Substitutions in a minibinder against a BcpO-related WXXGXW repeat protein

The target is a BcpO-related WXXGXW repeat protein from Pseudomonadota.

Target sequence: MTKKIIYTAALAAVIGLGGCAERVVVHDHPATVRYVPAPVQEVIPPAPAPGYAWVQGHWAWRDHGWQWQRGYWYQGPSRPMPPVIVEKITVAPSPAHYWVPGHWAWHHNEWVWTHGHWER

Starting binder: SPEAAELVRLLQEYSDAWDDPGNDAAYDRAAKKLADFTKRPGAKKVIKKVFSQFTEEEREDHRNVVVEYESPNPSEGRRVARIIWEMSLEQ

Structure prediction before any mutation:
Amino acid sequence: MTKKIIYTAALAAVIGLGGCAERVVVHDHPATVRYVPAPVQEVIPPAPAPGYAWVQGHWAWRDHGWQWQRGYWYQGPSRPMPPVIVEKITVAPSPAHYWVPGHWAWHHNEWVWTHGHWER
Amino acid sequence: SPEAAELVRLLQEYSDAWDDPGNDAAYDRAAKKLADFTKRPGAKKVIKKVFSQFTEEEREDHRNVVVEYESPNPSEGRRVARIIWEMSLEQ
């Protein structure tokens, strides 16, 4: 049996965390960064009952790509998405790697910061 | 070891539920099972054994993904995952 790896989708840890880098000149050749896409506009339906709070839709990195996670009503206190954390893009491990920026993802009653990392 | 195998299964159940945003009930159940496991006599020894079988990369992934992420309002399941990580480090 292959080794069991304990991880969450919030990191997409299946690819690993690259500590090596390629320097990216964003305004000339920004080809190595997979920027978070523009938010999708959502229509917020009426709450199902008192005690529900809206979880805003957001992009999450899953299966080597950005996937839109639709907003929904959950039973609990209102928890707006926190401000984006500014990260430094490290040196790419190889020219074949691309940078996935850090982002907030909602996981069962909490916003979790998914750290920026290199993938290929 | 039957207890080590049980812990691996519980950790996998937790990881699967964490990755399933549409099933909060499964997440809460998985989190509770891990919490109950941590309260057993000898749980620390089993946790250390299981984590010693992980590669360095797998241990860092657990720390970074489950317990070290910034979260202003950590869920009960994440708090339990942090407890398990801390137990794995005790000597």
């Amino acid at each position: 049996m292959t080794k069991k790896i304990i991880y969450t989708a919030a990191l997409a840890a299946v690819i690993g965390l690259g500590g090596c880098a390629e320097r990216v000149v964003v305004h000339d050749h920004p080809a190595t960064v997979r920027y978070v896409p523009a938010p999708v506009q959502e229509v917020i339906p009426p709450a199902p009952a008192p005690g529900y709070a809206w979880v805003q839709g957001h992009w999450a990195w899953r299966d080597h790509g950005w996937q839109w996670q639709r907003g929904y009503w959950y039973q609990g206190p209102s928890r707006p998405m926190p401000p984006v954390i500014v990260e430094k893009i490290t040196v790419a491990p190889s020219p074949a790697h691309y940078w996935v920026p850090g982002h907030w993802a909602w996981h069962h009653n909490e916003w979790v910061w998914t750290h920026g990392h290199w993938e290929r | 070891s039957p207890e080590a195998a049980e812990l691996v299964r519980l950790l996998q159940e937790y990881s699967d539920a964490w990755d399933d945003p549409g099933n909060d009930a499964a997440y809460d159940r998985a989190a509770k099972k891990l919490a109950d496991f941590t309260k057993r006599p000898g749980a620390k020894k089993v946790i250390k054994k299981v984590f010693s079988q992980f590669t360095e990369e797998e241990r860092e992934d657990h720390r970074n993904v489950v317990v070290e992420y910034e979260s202003p309002n950590p869920s009960e399941g994440r708090r339990v995952a942090r407890i398990i990580w801390e137990m794995s480090l005790e000597q």

Nothing here is measured at the bench; all structures and effects on binding are computed predictions.

The first candidate is D19S, in binder helix 1. The starting design, our initial baseline, cannot be placed reliably on the target, so Asp19 has no assignable partners. The prediction is that binding stays about the same. The placement remains uncertain, and Asp19 is retained.

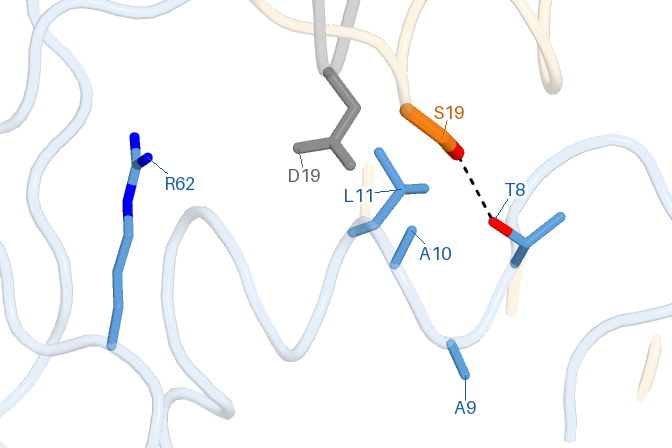
D19S, with the old side chain gray, the new one orange, and target residues including Thr8 and Arg62 blue. These views use one predicted model apiece and draw its polar contacts as dashes; only those that persist from model to model count as bonds in the text.

Next comes Y27R in helix 2, where the partners of Tyr27 are equally uncertain. Modelled binding drops. With no trustworthy complex to inspect, I cannot say why. Tyr27 stays.

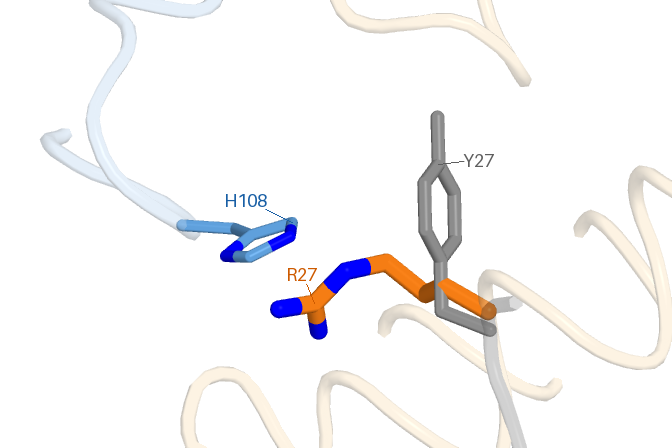
Y27R with target His108, the old binder overlaid on the new pose.

V65E in helix 4 and Y69P in the following loop come together, neither old residue having defined contacts. This candidate is expected to surpass the baseline by a wide margin, and replaces it. A credible complex emerges: Glu65 lies against target Met1 and Ile5 and hydrogen-bonds to Thr2, while Pro69 rests on target Val112. Glutamate adds a polar anchor and proline may stiffen the loop, but their contributions cannot be separated.

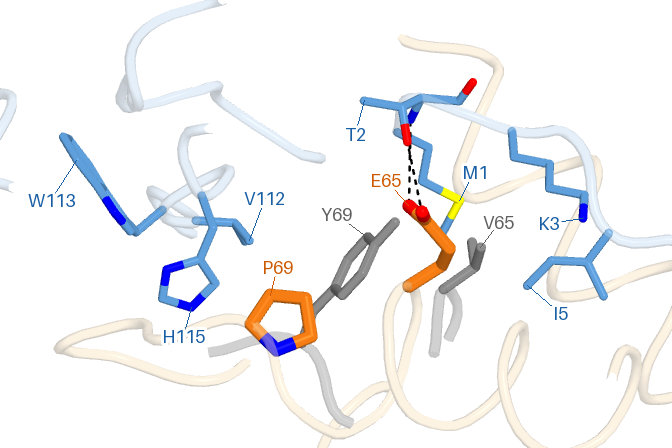
V65E and Y69P, with target residues including Met1, Thr2, Ile5 and Val112.

E70Y changes a loop residue whose backbone hydrogen-bonds to that of target Trp113. Taken alone, it is predicted to bind more tightly than the baseline, and is carried forward. Tyr70 preserves that bond and settles against target Ile85, Trp104 and Trp113. An aromatic ring probably suits this hydrophobic patch better than a carboxylate does.

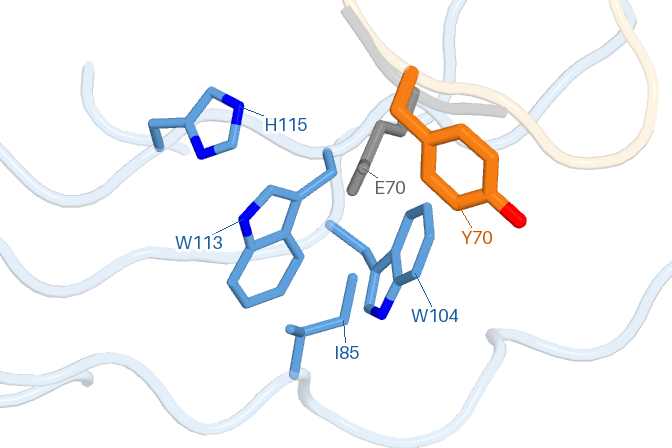
E70Y with target Ile85, Trp104, Trp113 and His115.

Y27A removes a ring that now leans on target His108. What emerges is a much weaker predicted interaction, so Tyr27 stays. Alanine still touches the histidine, but has little surface to offer. Since arginine also fared worse, I suspect the aromatic ring matters, either for this contact or for the binder's fold.

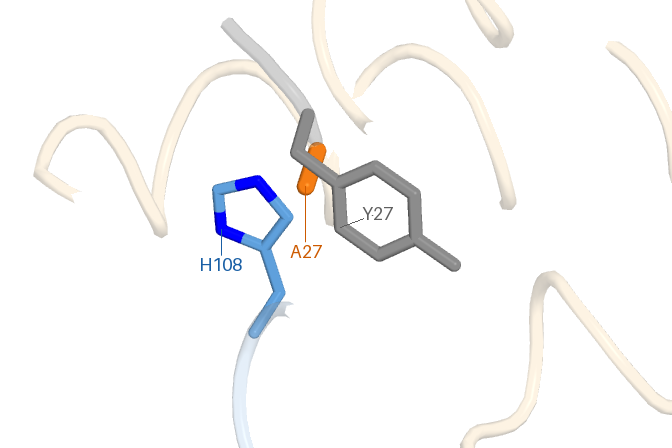
Y27A with target His108.

P69Q replaces a proline that now only grazes target Val112 and Trp113. The calculation suggests far weaker binding, and proline is kept. Gln69 does contact Val112, but binder Asp24 loses its hold on target Tyr72, and binder Asn73 its backbone hydrogen bond to target Arg79. Proline may therefore act mainly by shaping the loop.

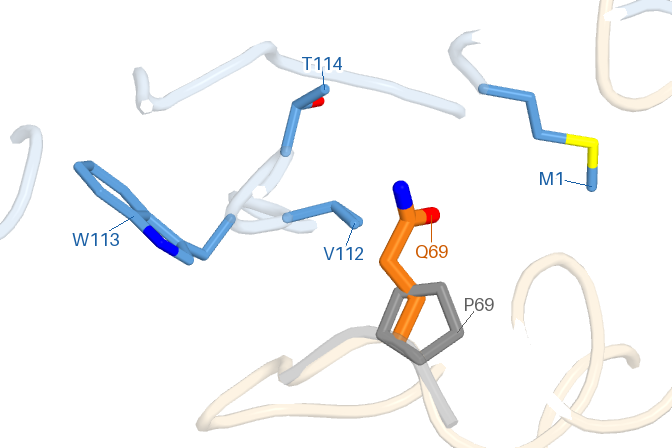
P69Q with target Met1, Val112, Trp113 and Thr114.

In the same loop, S71R replaces a serine that hydrogen-bonds to target Glu110 and the backbone of Trp111. Computed binding falls steeply, and the substitution is discarded. The binder no longer has a dependable placement. Arginine could complement the charge of Glu110, but is probably too large for the serine's niche.

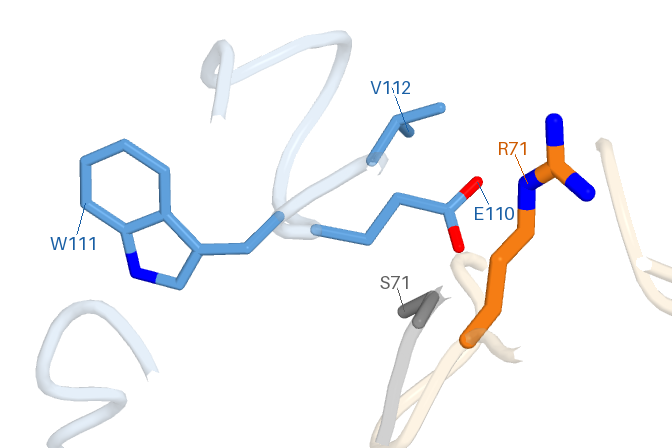
S71R with target Glu110, Trp111 and Val112.

P21Y sits in the loop after helix 1, where proline just brushes target Arg62, Gln69 and His108. Given this substitution, the candidate is expected to bind far better, and becomes the baseline. Tyr21 nestles among target His58, Gln69, Arg70, Tyr72 and Trp106, hydrogen-bonding to the Arg70 backbone. Elsewhere, binder Asn73 now bonds to target Arg79 through its side chain instead of its backbone. The tyrosine seems to fill a site that proline could hardly reach.

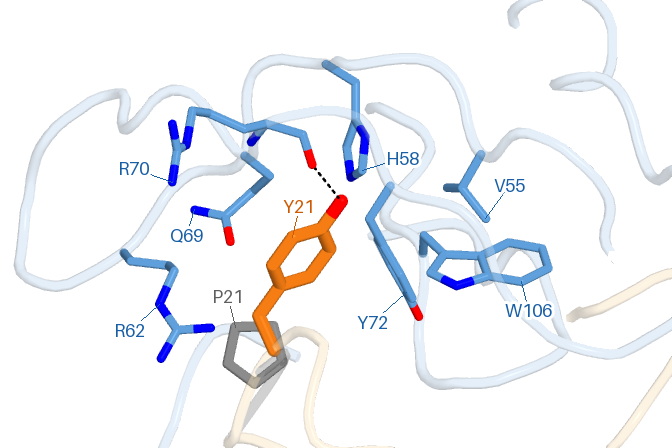
P21Y with target residues including His58, Gln69, Arg70, Tyr72 and Trp106.

S71D returns to the serine that sits against target Glu110 and bonds to it and the Trp111 backbone. By itself, it is predicted to loosen binding, so Ser71 remains. Asp71 contacts target Val112 but brings a negative charge close to Glu110, a likely source of repulsion. Binder Asn73 also loses its bond to target Arg79, and binder Arg78 its packing against Glu110.

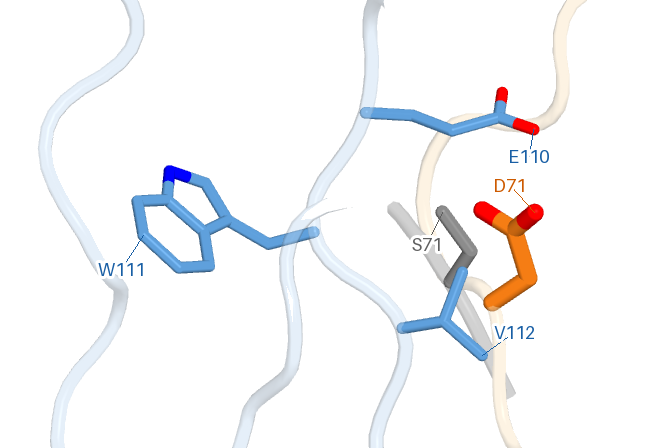
S71D with target Glu110, Trp111 and Val112.

S71M exchanges the same hydrogen-bonding serine for a longer, nonpolar residue. The thing to know is that it greatly weakens the modelled interaction and is not kept. Met71 meets target Val112 but makes neither hydrogen bond, and binder Val8, Trp18 and Tyr70 lose packing with target Tyr7, Glu110 and Trp113, respectively. Together, the replacements suggest that this position needs a small, neutral hydrogen-bonding group.

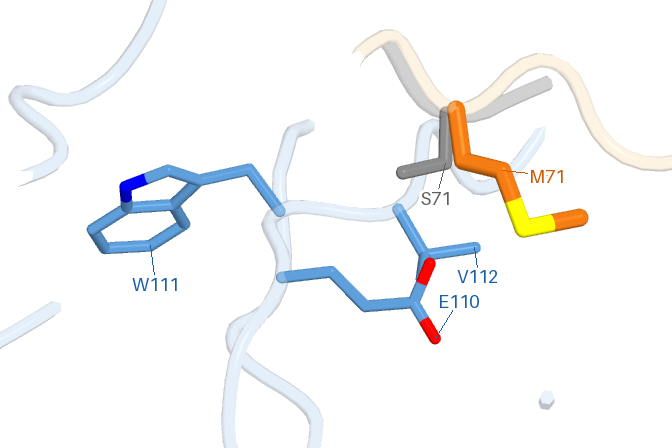
S71M with target Glu110, Trp111 and Val112.

Further along the loop, S75F alters a serine that holds target Glu110 through both backbone and side-chain hydrogen bonds. The prediction is weaker binding, and the baseline stands. Phe75 merely skims target Asn109 and Glu110, and binder Trp18 and Ser71 no longer pack against Glu110. New contacts from binder Gln12, Ser15 and Pro69 apparently cannot make up for the disrupted polar network.

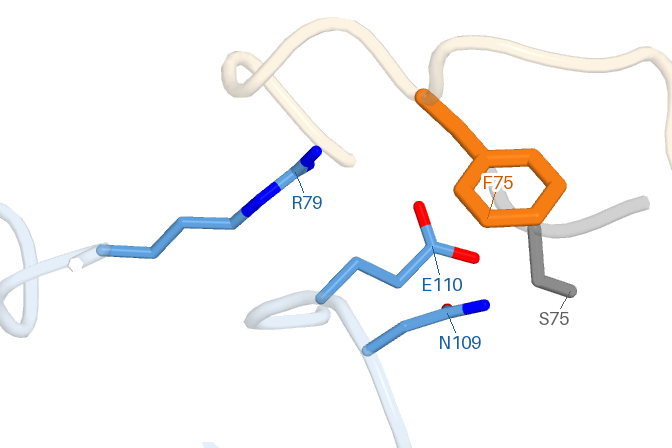
S75F with target Arg79, Asn109 and Glu110, the old binder overlaid on the new pose.

In helix 1, S15L replaces a serine in light contact with target Ile5 and Tyr7. Modelled binding holds roughly steady, and Ser15 is retained. Leu15 packs against Tyr7, but binder Val8 loses that contact and binder Gln12 loses its hydrogen bonds to the target backbone. The gain and losses plausibly cancel.

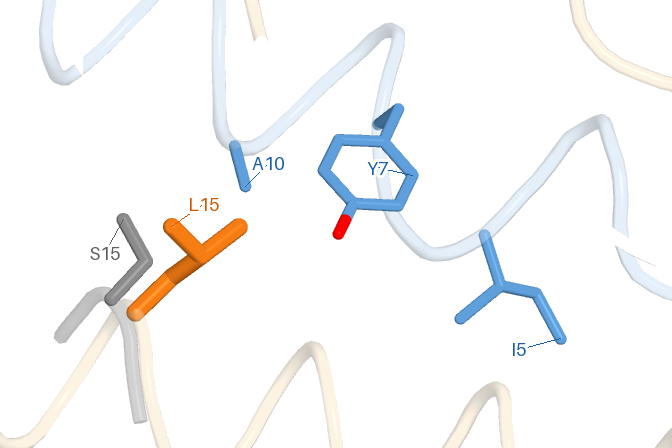
S15L with target Ile5, Tyr7 and Ala10.

The next candidate combines Q12M and Y21F. Gln12, in helix 1, lies against target Tyr7 and bonds to the backbones of Ile5 and Tyr7; Tyr21 occupies its aromatic site, bonded to the target Arg70 backbone. The pair is expected to fall far short of the baseline, and is dropped. Met12 keeps only the packing with Tyr7, and Phe21 only that with target Gln69. Binder Val8, Phe54 and Glu58 also lose contacts along target residues 7 to 9. Both substitutions remove hydrogen-bonding groups, so either or both could be responsible.

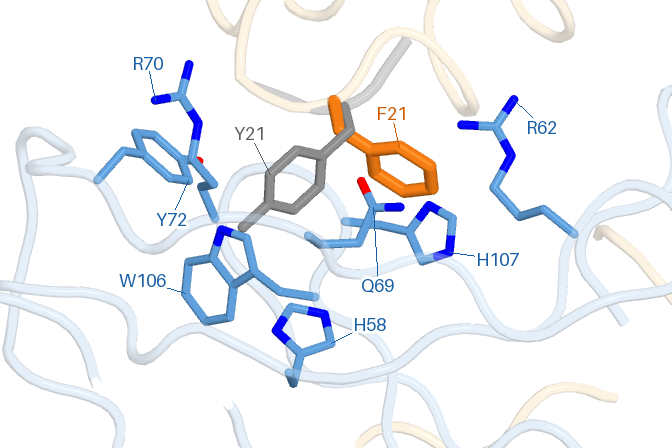
Y21F with target residues including His58, Gln69, Arg70, Tyr72 and Trp106.

N23T changes a loop asparagine that scarcely reaches target His108. On its own, it is predicted to bind much less tightly, so Asn23 stays. No reliable complex is found. The slight original contact does not explain this; perhaps a branched threonine distorts the loop carrying Tyr21.

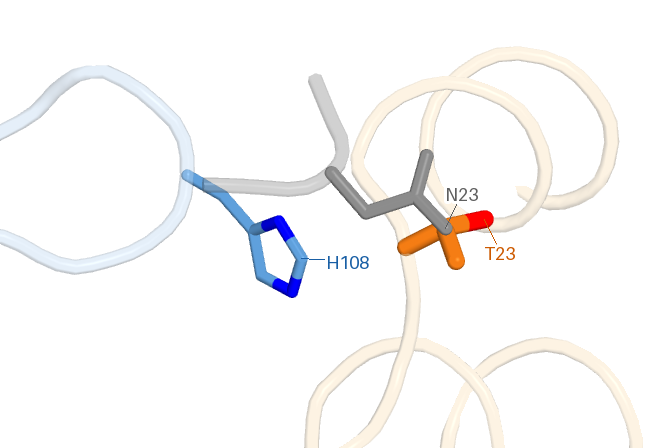
N23T with target His108.

N73L replaces a loop residue that both lies against target Arg79 and hydrogen-bonds to it. The upshot is a weaker computed interaction, and Asn73 is kept. Leucine maintains the packing without the bond, and binder Ser71 loses packing with target Glu110. An amide is probably the better partner for the arginine's charged tip.

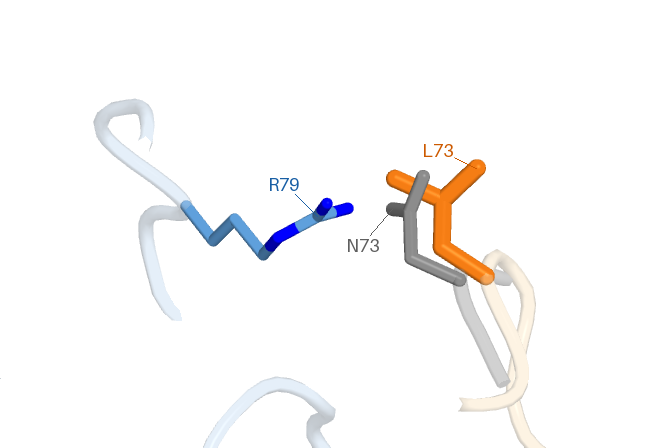
N73L with target Arg79.

E58V, in helix 4, removes a glutamate bonded to the side chain and backbone of target Thr8. My reading of the prediction is that binding is essentially unchanged, and Glu58 remains. Val58 and binder Ser15 now pack against target Tyr7, while binder Phe54 leaves target Ala9. Added packing may offset the missing hydrogen bonds.

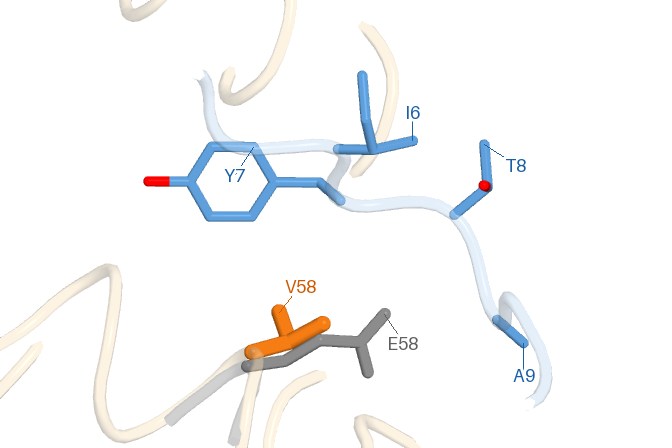
E58V with target Ile6, Tyr7, Thr8 and Ala9.

D19L revisits Asp19, whose backbone now hydrogen-bonds to target Arg62. Predicted binding drops sharply, and the aspartate stays. Leu19 preserves that bond and adds contacts with target Thr2 and Lys4, but binder Trp18 loses its hydrogen bond to target His107. A bulky hydrophobe may sit poorly in these polar surroundings. Serine's neutral result fits that idea, though it came without a reliable complex.

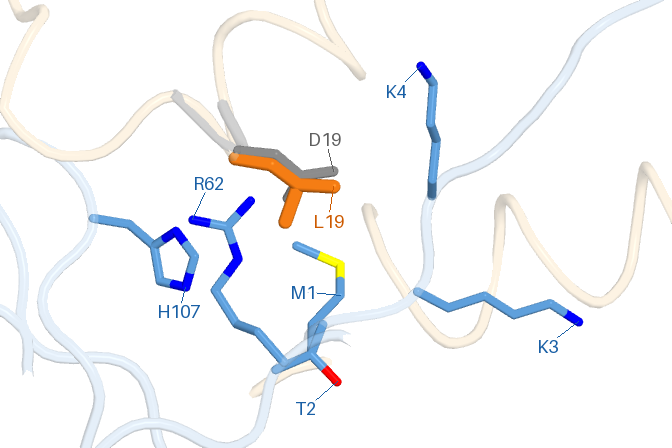
D19L with target residues including Thr2, Lys4, Arg62 and His107.

The best design carries P21Y, V65E, Y69P and E70Y. It has a confidently modelled interface and is predicted to bind far better than the start.

Final binder: SPEAAELVRLLQEYSDAWDDYGNDAAYDRAAKKLADFTKRPGAKKVIKKVFSQFTEEEREDHRNEVVEPYSPNPSEGRRVARIIWEMSLEQ

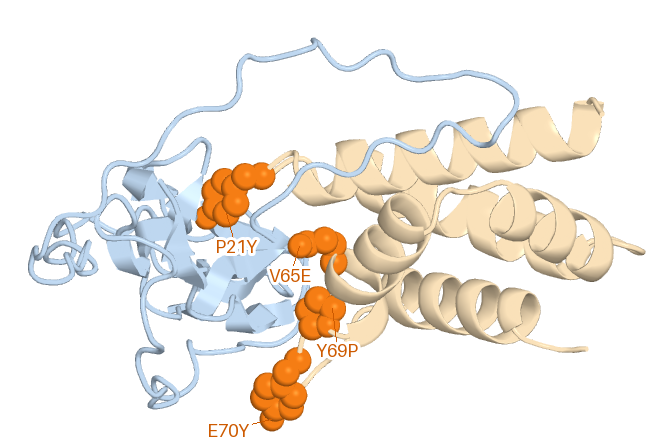
The final complex, with the target pale blue, the binder pale orange, and side chains that differ from the start as orange spheres.

For this target, the predictions favor two aromatic anchors: binder Tyr21 among target His58, Tyr72 and Trp106, bonded to the Arg70 backbone, and binder Tyr70 against target Ile85, Trp104 and Trp113. They also favor small polar side chains in the binder loop, with Ser71 and Ser75 engaging target Glu110 and Asn73 engaging target Arg79. Binder Tyr27 is preferred beside target His108, and binder Pro69 and Asn23 appear to matter despite making little contact, possibly through loop shape. Along the target's N-terminal segment, binder Gln12 supplies hydrogen bonds and Glu65 packing, though neither was tested alone; binder positions 15 and 58 tolerate hydrophobic residues without benefit. The predictions argue against charge or bulk at binder position 71, and against trading the polar residues at 19, 73 or 75 for large hydrophobic ones.